A mostly helical surface that mixes glutamates, lysines and arginine with leucines and methionines poses an awkward chemical problem: a binder has to cover the nonpolar side chains without stranding the charges beside them. The surface here belongs to Sjögren's syndrome/scleroderma autoantigen 1 from an unclassified Candidatus Hadarchaeia, and the sequence may represent just one domain of it.

Target sequence: MEEKDVKKMAELLLAGGKMLSQHCQICKSPLFEFKGKIICPIHGEKTKAEPETKKLELPHAEIEHILSEKLASLAEELRGENKKDEMNRILNLMKSILDLLEKLKTGQ

The binder is an antibody Fv with a heavy chain (HC) and a light chain (LC), each numbered sequentially rather than by an antibody scheme.

Starting sequence: VH: EVKLDETGGGLVQPGRPMKLSCVASGFTLEYFSMNWVRQSPEKGLEWVAQIKSESEGGETYYSDSVKGRFTISRDDSKSSVYLQMNNLRVEDMGIYYCTGGGIFSSYWGQGTSVTVSS VL: DVVMTQTPLSLPVSLGDQASISCRSSQSLFPFLFLLFFRWYLQKPGQSPKVLIYKASDRASGVPDRFSGSGSGTDFTLKISRVEAEDLGVYFCSQNLQRPVTFGGGTKLEIK

Co-folded model of the target and the binder:
Amino acid sequence: MEEKDVKKMAELLLAGGKMLSQHCQICKSPLFEFKGKIICPIHGEKTKAEPETKKLELPHAEIEHILSEKLASLAEELRGENKKDEMNRILNLMKSILDLLEKLKTGQ
Amino acid sequence: EVKLDETGGGLVQPGRPMKLSCVASGFTLEYFSMNWVRQSPEKGLEWVAQIKSESEGGETYYSDSVKGRFTISRDDSKSSVYLQMNNLRVEDMGIYYCTGGGIFSSYWGQGTSVTVSS
Amino acid sequence: DVVMTQTPLSLPVSLGDQASISCRSSQSLFPFLFLLFFRWYLQKPGQSPKVLIYKASDRASGVPDRFSGSGSGTDFTLKISRVEAEDLGVYFCSQNLQRPVTFGGGTKLEIK
């Protein structure tokens, strides 16, 4: 679940989604605003279940920090992994996060 | 502005307990894994303990030198991290820093001094 | 544990000199990851440590370009091209890839 959460979050951020301060009530993933809709990376669109009121877009510094925490967790998983296919999946996720972090730094 | 404020240090006799507190402001503590790092003239900078963010499972980790004696905890509703130190030893003496951050963020408090003397 | 060994322990300089500080790690587990989690800190007198360089070579915000970091594997170097008074203090290397997080013993940069 953490791997799928991270991958979907990265895809939303790369597509221009805005990470919100609100969390999904079911899985606790940060919610995203994308093309006018509120989306949980795992559970999908939330148009009927929640008000359309956006509370707060997280500051870039907090988004960078959240991504850094995920990166650290992936590095821990990688250190414990011996199977090449799993190592490659973890490395690809880490690369995606690093690319996002670079985008956030330059897009200031 | 991110700020970490450590309190609770002071003078303590060997074998006695002490509790340190760290209050965070300027960020949402709930997303952060937090650490205690101490500094002494003899050992320099030494990692003491970590508590993972709730979203990462909330697990705790300790250096071998403090395992079984120290307990790190957090109360995200109070934006606080704690270090309960039991059975303090002279080698635990130093400045204790509350730190947080991932790869690109490194927040450090000003530190609180712990003196262990008989 | 990953042992981080810094040299020299004390580095007296004149203002305007170049300074060079070395850090060697006892292990090179996952070298591509080790670079990512390698840092340099500066601790000025009376202050807590502040990060100077991330990822062995990336300067933190506000750090002047006279600071440069390099290295790979187990050997890392911090260089200051023209030392200024505000650069004085103790420099630490650190790795936070593997618990316990470990730091070098420090290099005190001071005026001759």

All structures and binding outcomes here are computed, with no experiment behind them. Each design is compared with the parent sequence, meaning the best one so far, and its substitutions are carried forward only if it improves on that parent. The first parent is the starting sequence, which the model cannot place on the target with confidence.

In terms of predicted binding, HC S33→H + LC Q98→Y is a step backward from the parent sequence. Both substitutions put rings in place of polar side chains, in CDR-H1 and CDR-L3. Neither version docks reliably, so no contact explains the decline.

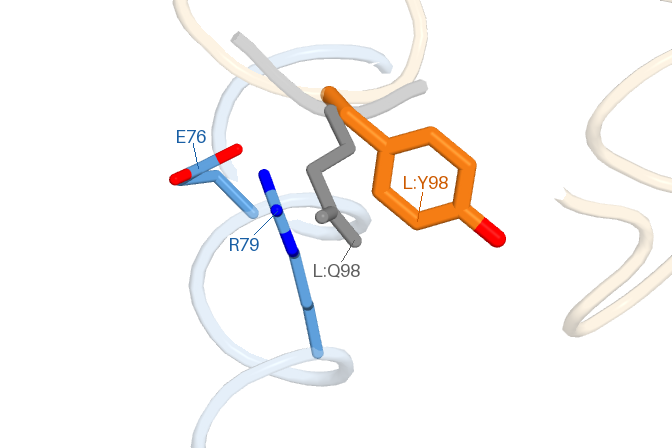
LC Q98→Y with target E76 and R79; in the close-ups, the old side chain is gray, the new one orange and the target's residues blue. Throughout, dashed lines are the polar contacts of just the one model drawn; only those that persist from model to model count as bonds in the text.

Basically, HC G102→P + LC F37→E pushes predicted binding downward. Proline restricts a flexible point in CDR-H3, and glutamate replaces an aromatic ring in CDR-L1 with a charge. Either could be costly, but the placement remains too uncertain to say how.

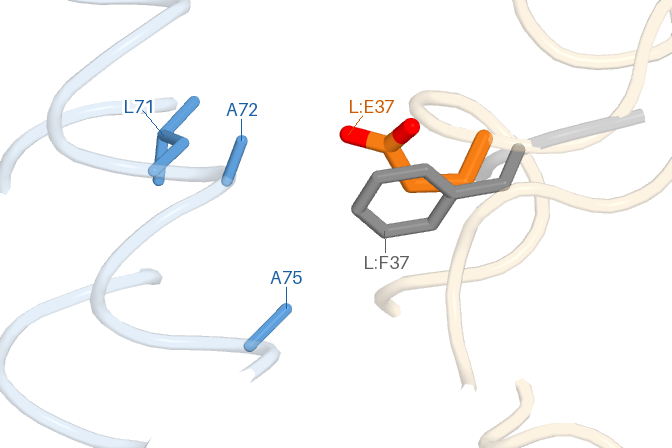
LC F37→E with target L71, A72 and A75.

Under HC F32→I + HC E54→K, the interface is predicted to become much stronger, and this design becomes the parent sequence. The Fv now has a credible pose, in which HC I32 of CDR-H1 rests against target H65, while HC K54 of CDR-H2 makes no lasting contact. Isoleucine may fit beside the helix better than phenylalanine, and the charge reversal may suit a site rich in glutamate. Their contributions cannot be separated.

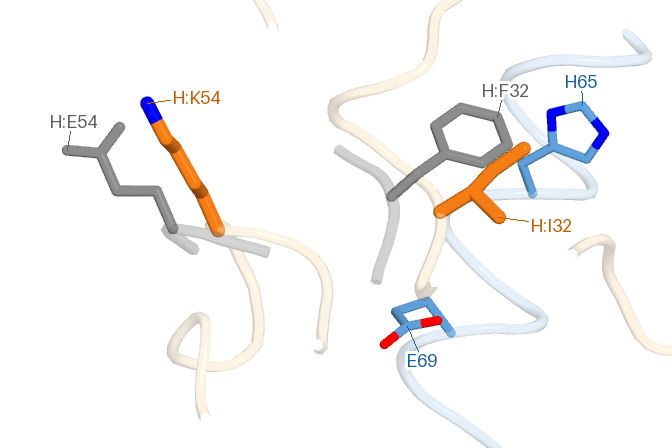
HC F32→I and HC E54→K with target H65 and E69.

For predicted binding, HC K52→L + LC F30→L is a large step backward. In the parent, HC K52 of CDR-H2 forms a salt bridge with target E76, and LC F30 of CDR-L1 lies against target L78, R79 and M87. Leucine cannot pair with an acid and offers less surface than phenylalanine, so either substitution could explain why the pose is no longer dependable.

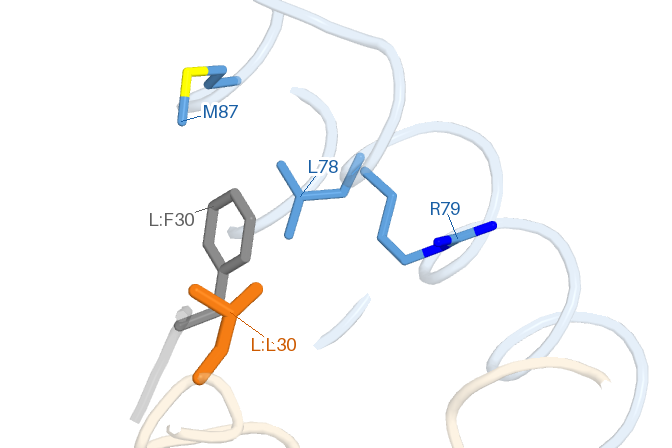
LC F30→L with target L78, R79 and M87.

HC Y31→D + LC L36→F drives predicted binding sharply downward and leaves the docking uncertain. HC Y31 in CDR-H1 covers target L58, E62 and I66, whereas aspartate would give up that packing and bring acid close to acid. LC L36 in CDR-L1 meets target L71 and L98, where a ring is chemically suitable but may be too bulky.

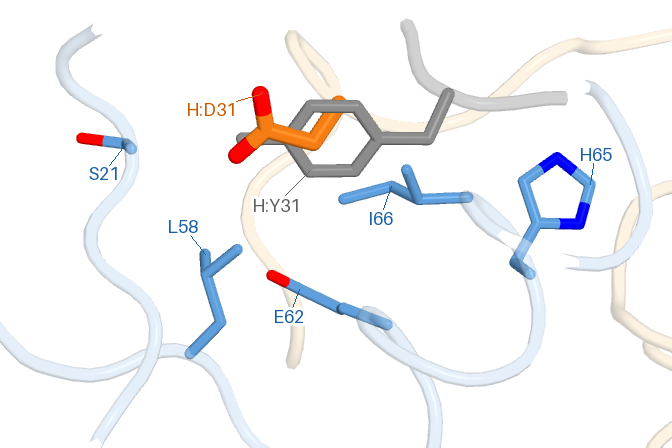
HC Y31→D with target L58, E62, H65 and I66.

With HC S53→R + HC F104→S, the modelled interface becomes much weaker and the pose unreliable. HC S53 in CDR-H2 hydrogen-bonds to target E69 at close range, perhaps too close for arginine despite its favorable charge. HC F104 in CDR-H3 bonds to target E64 through its backbone and packs against target L101, E102 and K105. Serine could keep the bond but could hardly replace the ring.

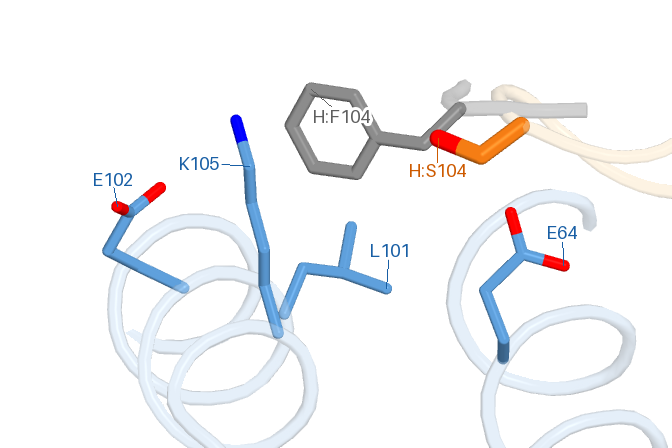
HC F104→S with target E64, L101, E102 and K105.

In terms of expected binding, HC E56→K + HC I103→L falls far behind the parent sequence, with no clear placement. HC E56 in CDR-H2 hydrogen-bonds to target S73 and lies along target E69 and K70, so lysine would remove an acceptor and put like charges together. HC I103 in CDR-H3 packs against target S68 and L71, with a backbone hydrogen bond to the serine. Leucine is the milder change, though this pair alone cannot assign the loss.

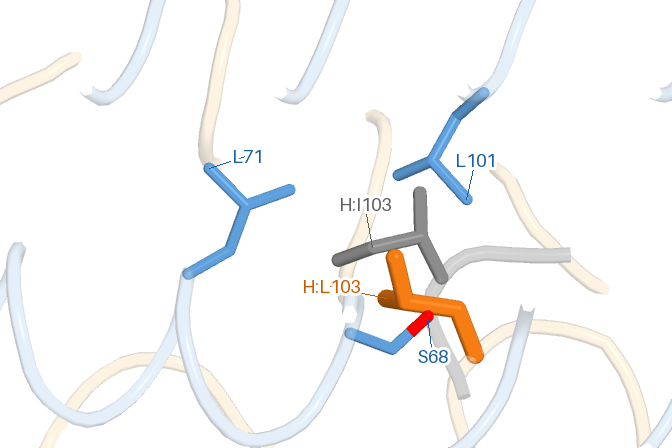
HC I103→L with target S68, L71 and L101.

Basically, HC E56→Q + HC I103→Q pushes predicted binding far downward, and the pose is again uncertain. Glutamine at HC 56 could still hydrogen-bond to target S73, but it lacks the charge that may complement target K70. At HC 103 it would set a polar amide against target L71, a plausible penalty in a nonpolar contact.

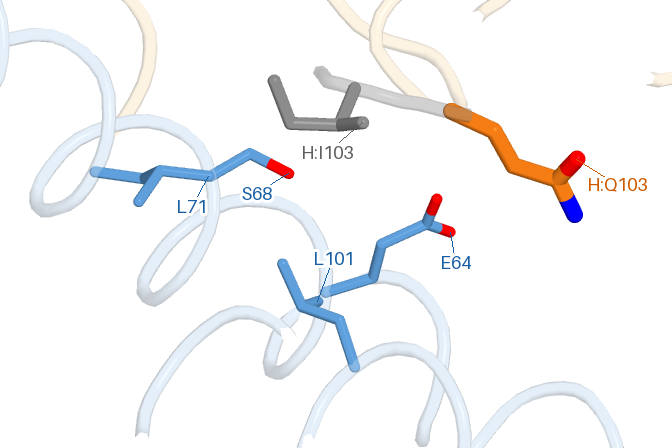
HC I103→Q, laid onto the earlier design's pose, with target E64, S68, L71 and L101.

Under LC F30→P + LC L33→R, the interface is expected to become much weaker. These CDR-L1 residues share target L78, with LC F30 also reaching target R79 and M87, and LC L33 reaching target M94. Proline removes the ring and constrains the loop, while arginine brings a charge into a largely nonpolar patch. Either may be why the Fv no longer settles convincingly.

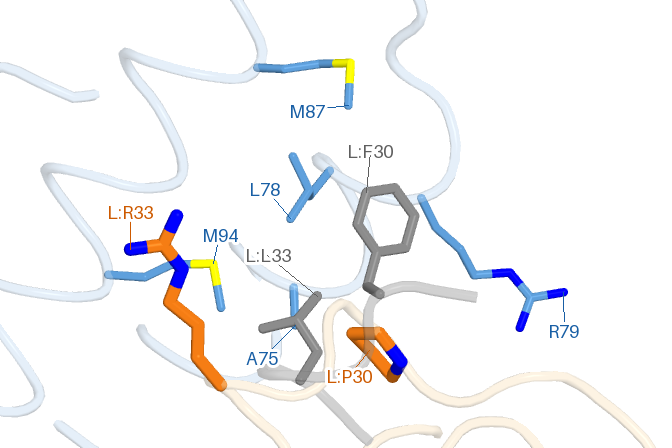
LC F30→P and LC L33→R with target A75, L78, R79, M87 and M94.

For predicted binding, HC K52→M + LC L97→M is a major setback, with no trustworthy pose. Methionine approximates the shape of HC K52 but cannot form its salt bridge to target E76. LC L97 in CDR-L3 packs against target R79 and hydrogen-bonds to it through the backbone, roles that methionine could in principle keep. With both neutral replacements at HC 52 faring badly, the lost charge is the likelier cause, although neither is tested alone.

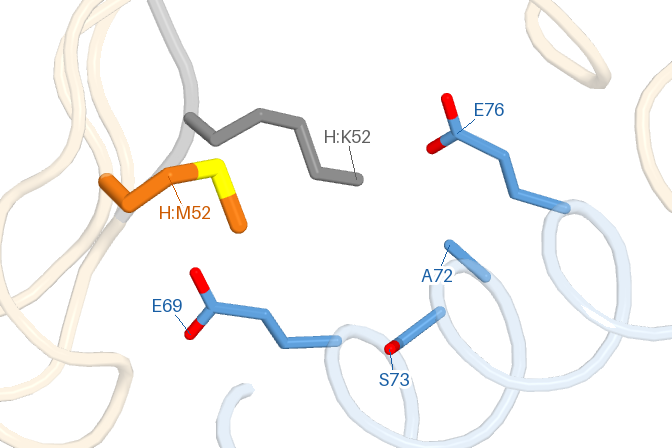
HC K52→M with target E69, A72, S73 and E76.

LC L36→I + LC D58→N sends predicted binding steeply downward and makes the docking doubtful. LC D58 in CDR-L2 sits near the like charge of target E102 but forms a salt bridge with target K105, so asparagine would remove an attraction along with the repulsion. Isoleucine at LC 36 changes the branching presented to target L71 and L98. As with phenylalanine there, hydrophobicity without the right shape may not be enough.

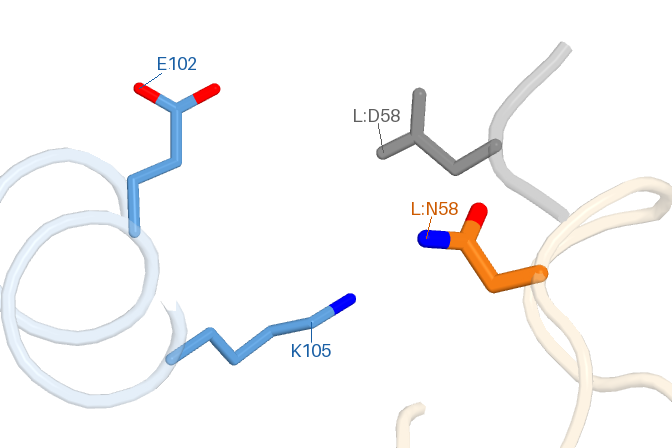
LC D58→N with target E102 and K105.

With HC E56→K + HC G102→T, the modelled interface becomes far weaker and its geometry unclear. Lysine again replaces the acid that bonds to target S73 beside target K70. HC G102 in CDR-H3 only grazes target H65 and S68, but threonine could crowd the helix or disfavor a backbone turn that glycine permits.

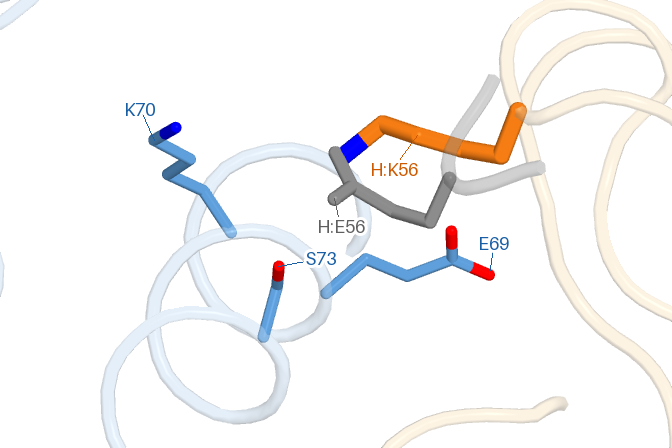
HC E56→K with target E69, K70 and S73.

In terms of predicted binding, HC G58→S + HC I103→L is an improvement, and it becomes the parent sequence. HC 58 in CDR-H2 has no consistent target contact before or after. HC L103 keeps the backbone bond to target S68 and the packing on target L71. It adds a backbone bond to target E64, and its packing shifts from target S68 to L101. Nearby, HC S105 gains a hydrogen bond to target E64, while HC E56 stops packing against target K70.

Leucine may seat CDR-H3 better, though the serine could help indirectly. Since leucine is tolerated here, HC E56→K looks the likelier cause of the loss when those two were paired.

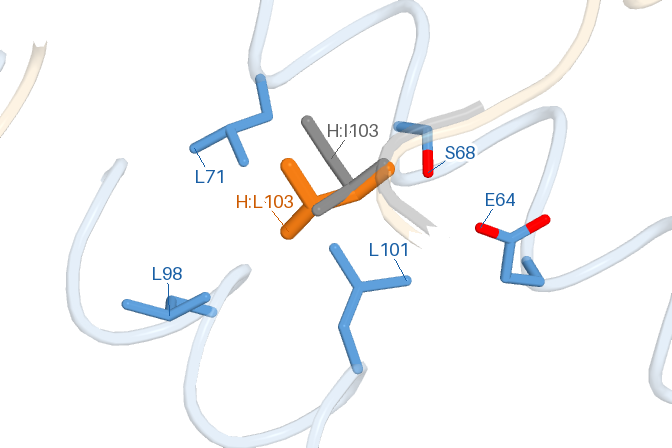
HC I103→L with target E64, S68, L71, L98 and L101.

Basically, HC S33→H + LC K55→R pushes predicted binding a long way down, leaving no reliable pose. HC S33 hydrogen-bonds to target E69 through both backbone and side chain, a close arrangement that may not admit histidine. LC K55 in CDR-L2 forms a salt bridge with target E102. Arginine retains that charge, so any cost it carries would probably come from its shape.

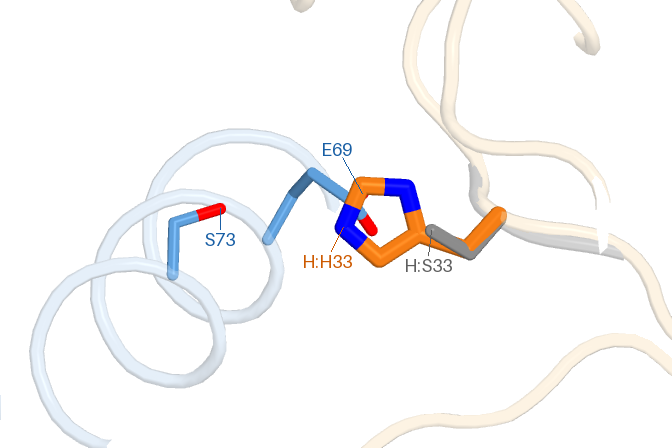
HC S33→H, laid onto the earlier design's pose, with target E69 and S73.

Under HC G102→T + LC Q98→R, the interface is predicted to become much weaker and the placement uncertain. HC G102 now brushes target E64, H65 and S68, and the losses with both proline and threonine fit a need for glycine's size or flexibility. LC Q98 hydrogen-bonds to and packs against target R79, however, so an arginine there could also do harm by charge repulsion.

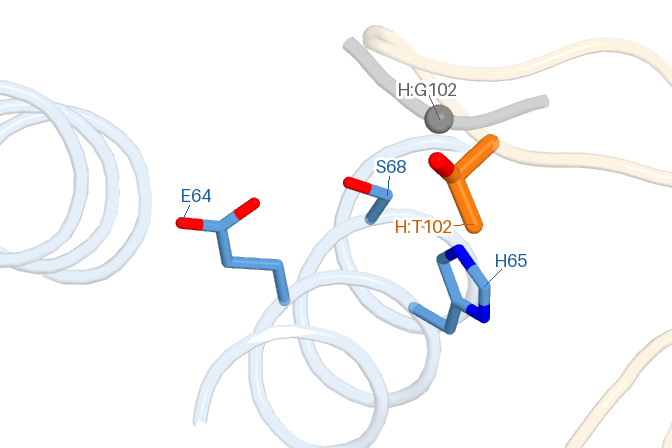
HC G102→T with target E64, H65 and S68.

For expected binding, HC S33→Y + HC Y107→F is a long step backward, without a dependable pose. Tyrosine, like histidine, puts a ring where the small serine meets target E69. HC Y107 in CDR-H3 packs against and hydrogen-bonds to target H65, and phenylalanine keeps the ring but drops the hydroxyl. Crowding, a lost hydrogen bond or both could be responsible.

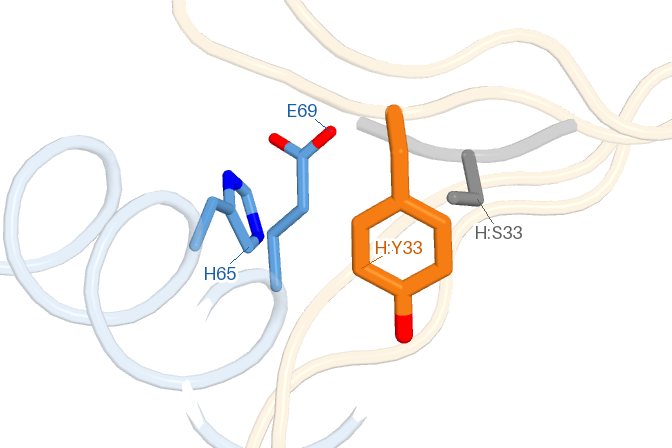
HC S33→Y with target H65 and E69.

HC F104→K + LC R99→Y pushes predicted binding sharply downward, and the model no longer places the Fv securely. Lysine at HC 104 might pair with target E102, but it would also approach target K105 and, like serine, give up aromatic packing on target L101. Tyrosine at LC 99 in CDR-L3 cannot maintain the arginine's salt bridge to target E76.

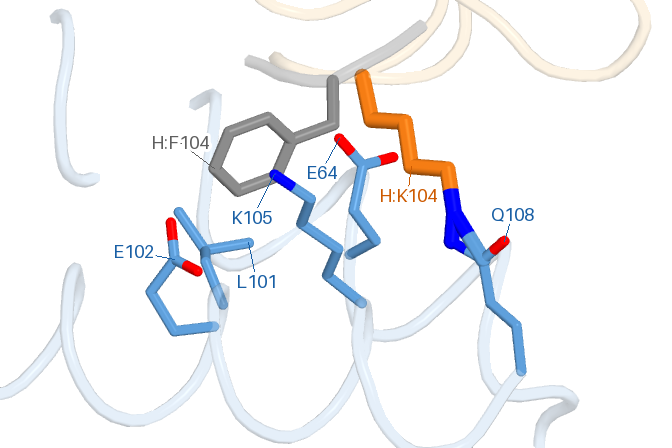
HC F104→K with target E64, L101, E102 and K105.

Under LC F34→L + LC L97→F, the interface is predicted to become stronger, and both substitutions are kept. LC 34 in CDR-L1 has no stable target contact as either residue. LC F97 still packs against target R79 and restores a backbone hydrogen bond to it that is absent in the immediate parent. LC L33 also gains packing on target R79 but leaves target M94, and LC F30 leaves target L78. An aromatic face suits arginine, which may explain the gain, but the substitution at LC 34 could also be reshaping its loop.

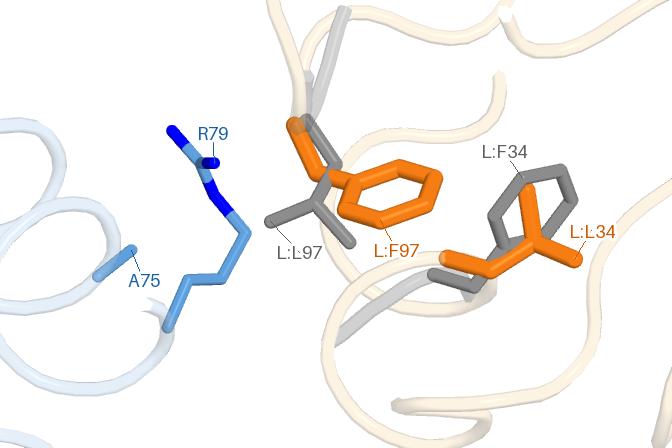
LC L97→F and LC F34→L with target A75 and R79.

This last design is the best overall, carrying HC F32→I + HC E54→K + HC G58→S + HC I103→L + LC F34→L + LC L97→F. Its predicted binding is far better than that of the starting sequence, though confidence in the modelled interface is only moderate.

Final sequence: VH: EVKLDETGGGLVQPGRPMKLSCVASGFTLEYISMNWVRQSPEKGLEWVAQIKSKSEGSETYYSDSVKGRFTISRDDSKSSVYLQMNNLRVEDMGIYYCTGGGLFSSYWGQGTSVTVSS VL: DVVMTQTPLSLPVSLGDQASISCRSSQSLFPFLLLLFFRWYLQKPGQSPKVLIYKASDRASGVPDRFSGSGSGTDFTLKISRVEAEDLGVYFCSQNFQRPVTFGGGTKLEIK

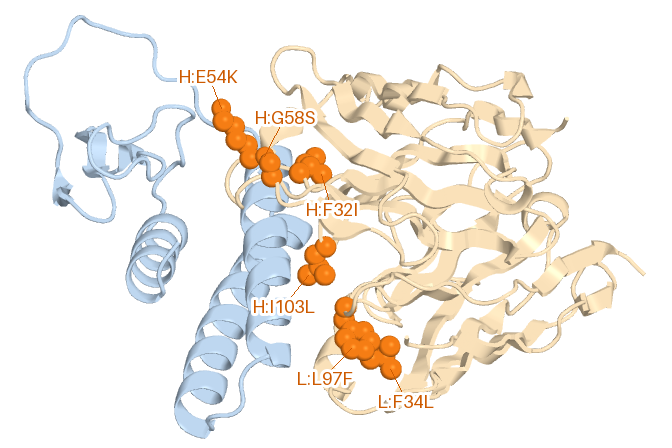
The whole final complex, with the target pale blue, the binder pale orange and side chains that differ from the start as orange spheres.

Because every substitution is tested in a pair, the preferences at single positions remain inferences. The predictions favor hydrogen-bond partners along the target's acidic helix: HC T28 for target E62, the CDR-H3 backbone and HC S105 for target E64, small serines at HC 33 and 53 for target E69, and HC E56 for target S73. They also favor keeping the salt bridges, from HC K52 to target E69 and E76, LC R99 to target E76, LC K55 to target E102 and LC D58 to target K105.

For packing, they favor HC Y31 over target L58 and I66, HC I32 and Y107 at target H65, and HC L103 and F104 across the patch formed by target L71 and L101. Leucines at LC 33 and 36 cover target L78 and L98, respectively, while phenylalanines at LC 30 and 97 and the neutral LC Q98 surround target R79. The changes to avoid, on these predictions, are enlarging HC S33, S53 or G102, neutralizing a salt bridge, reversing the charge of HC E56, and putting polar or charged side chains into the nonpolar contacts.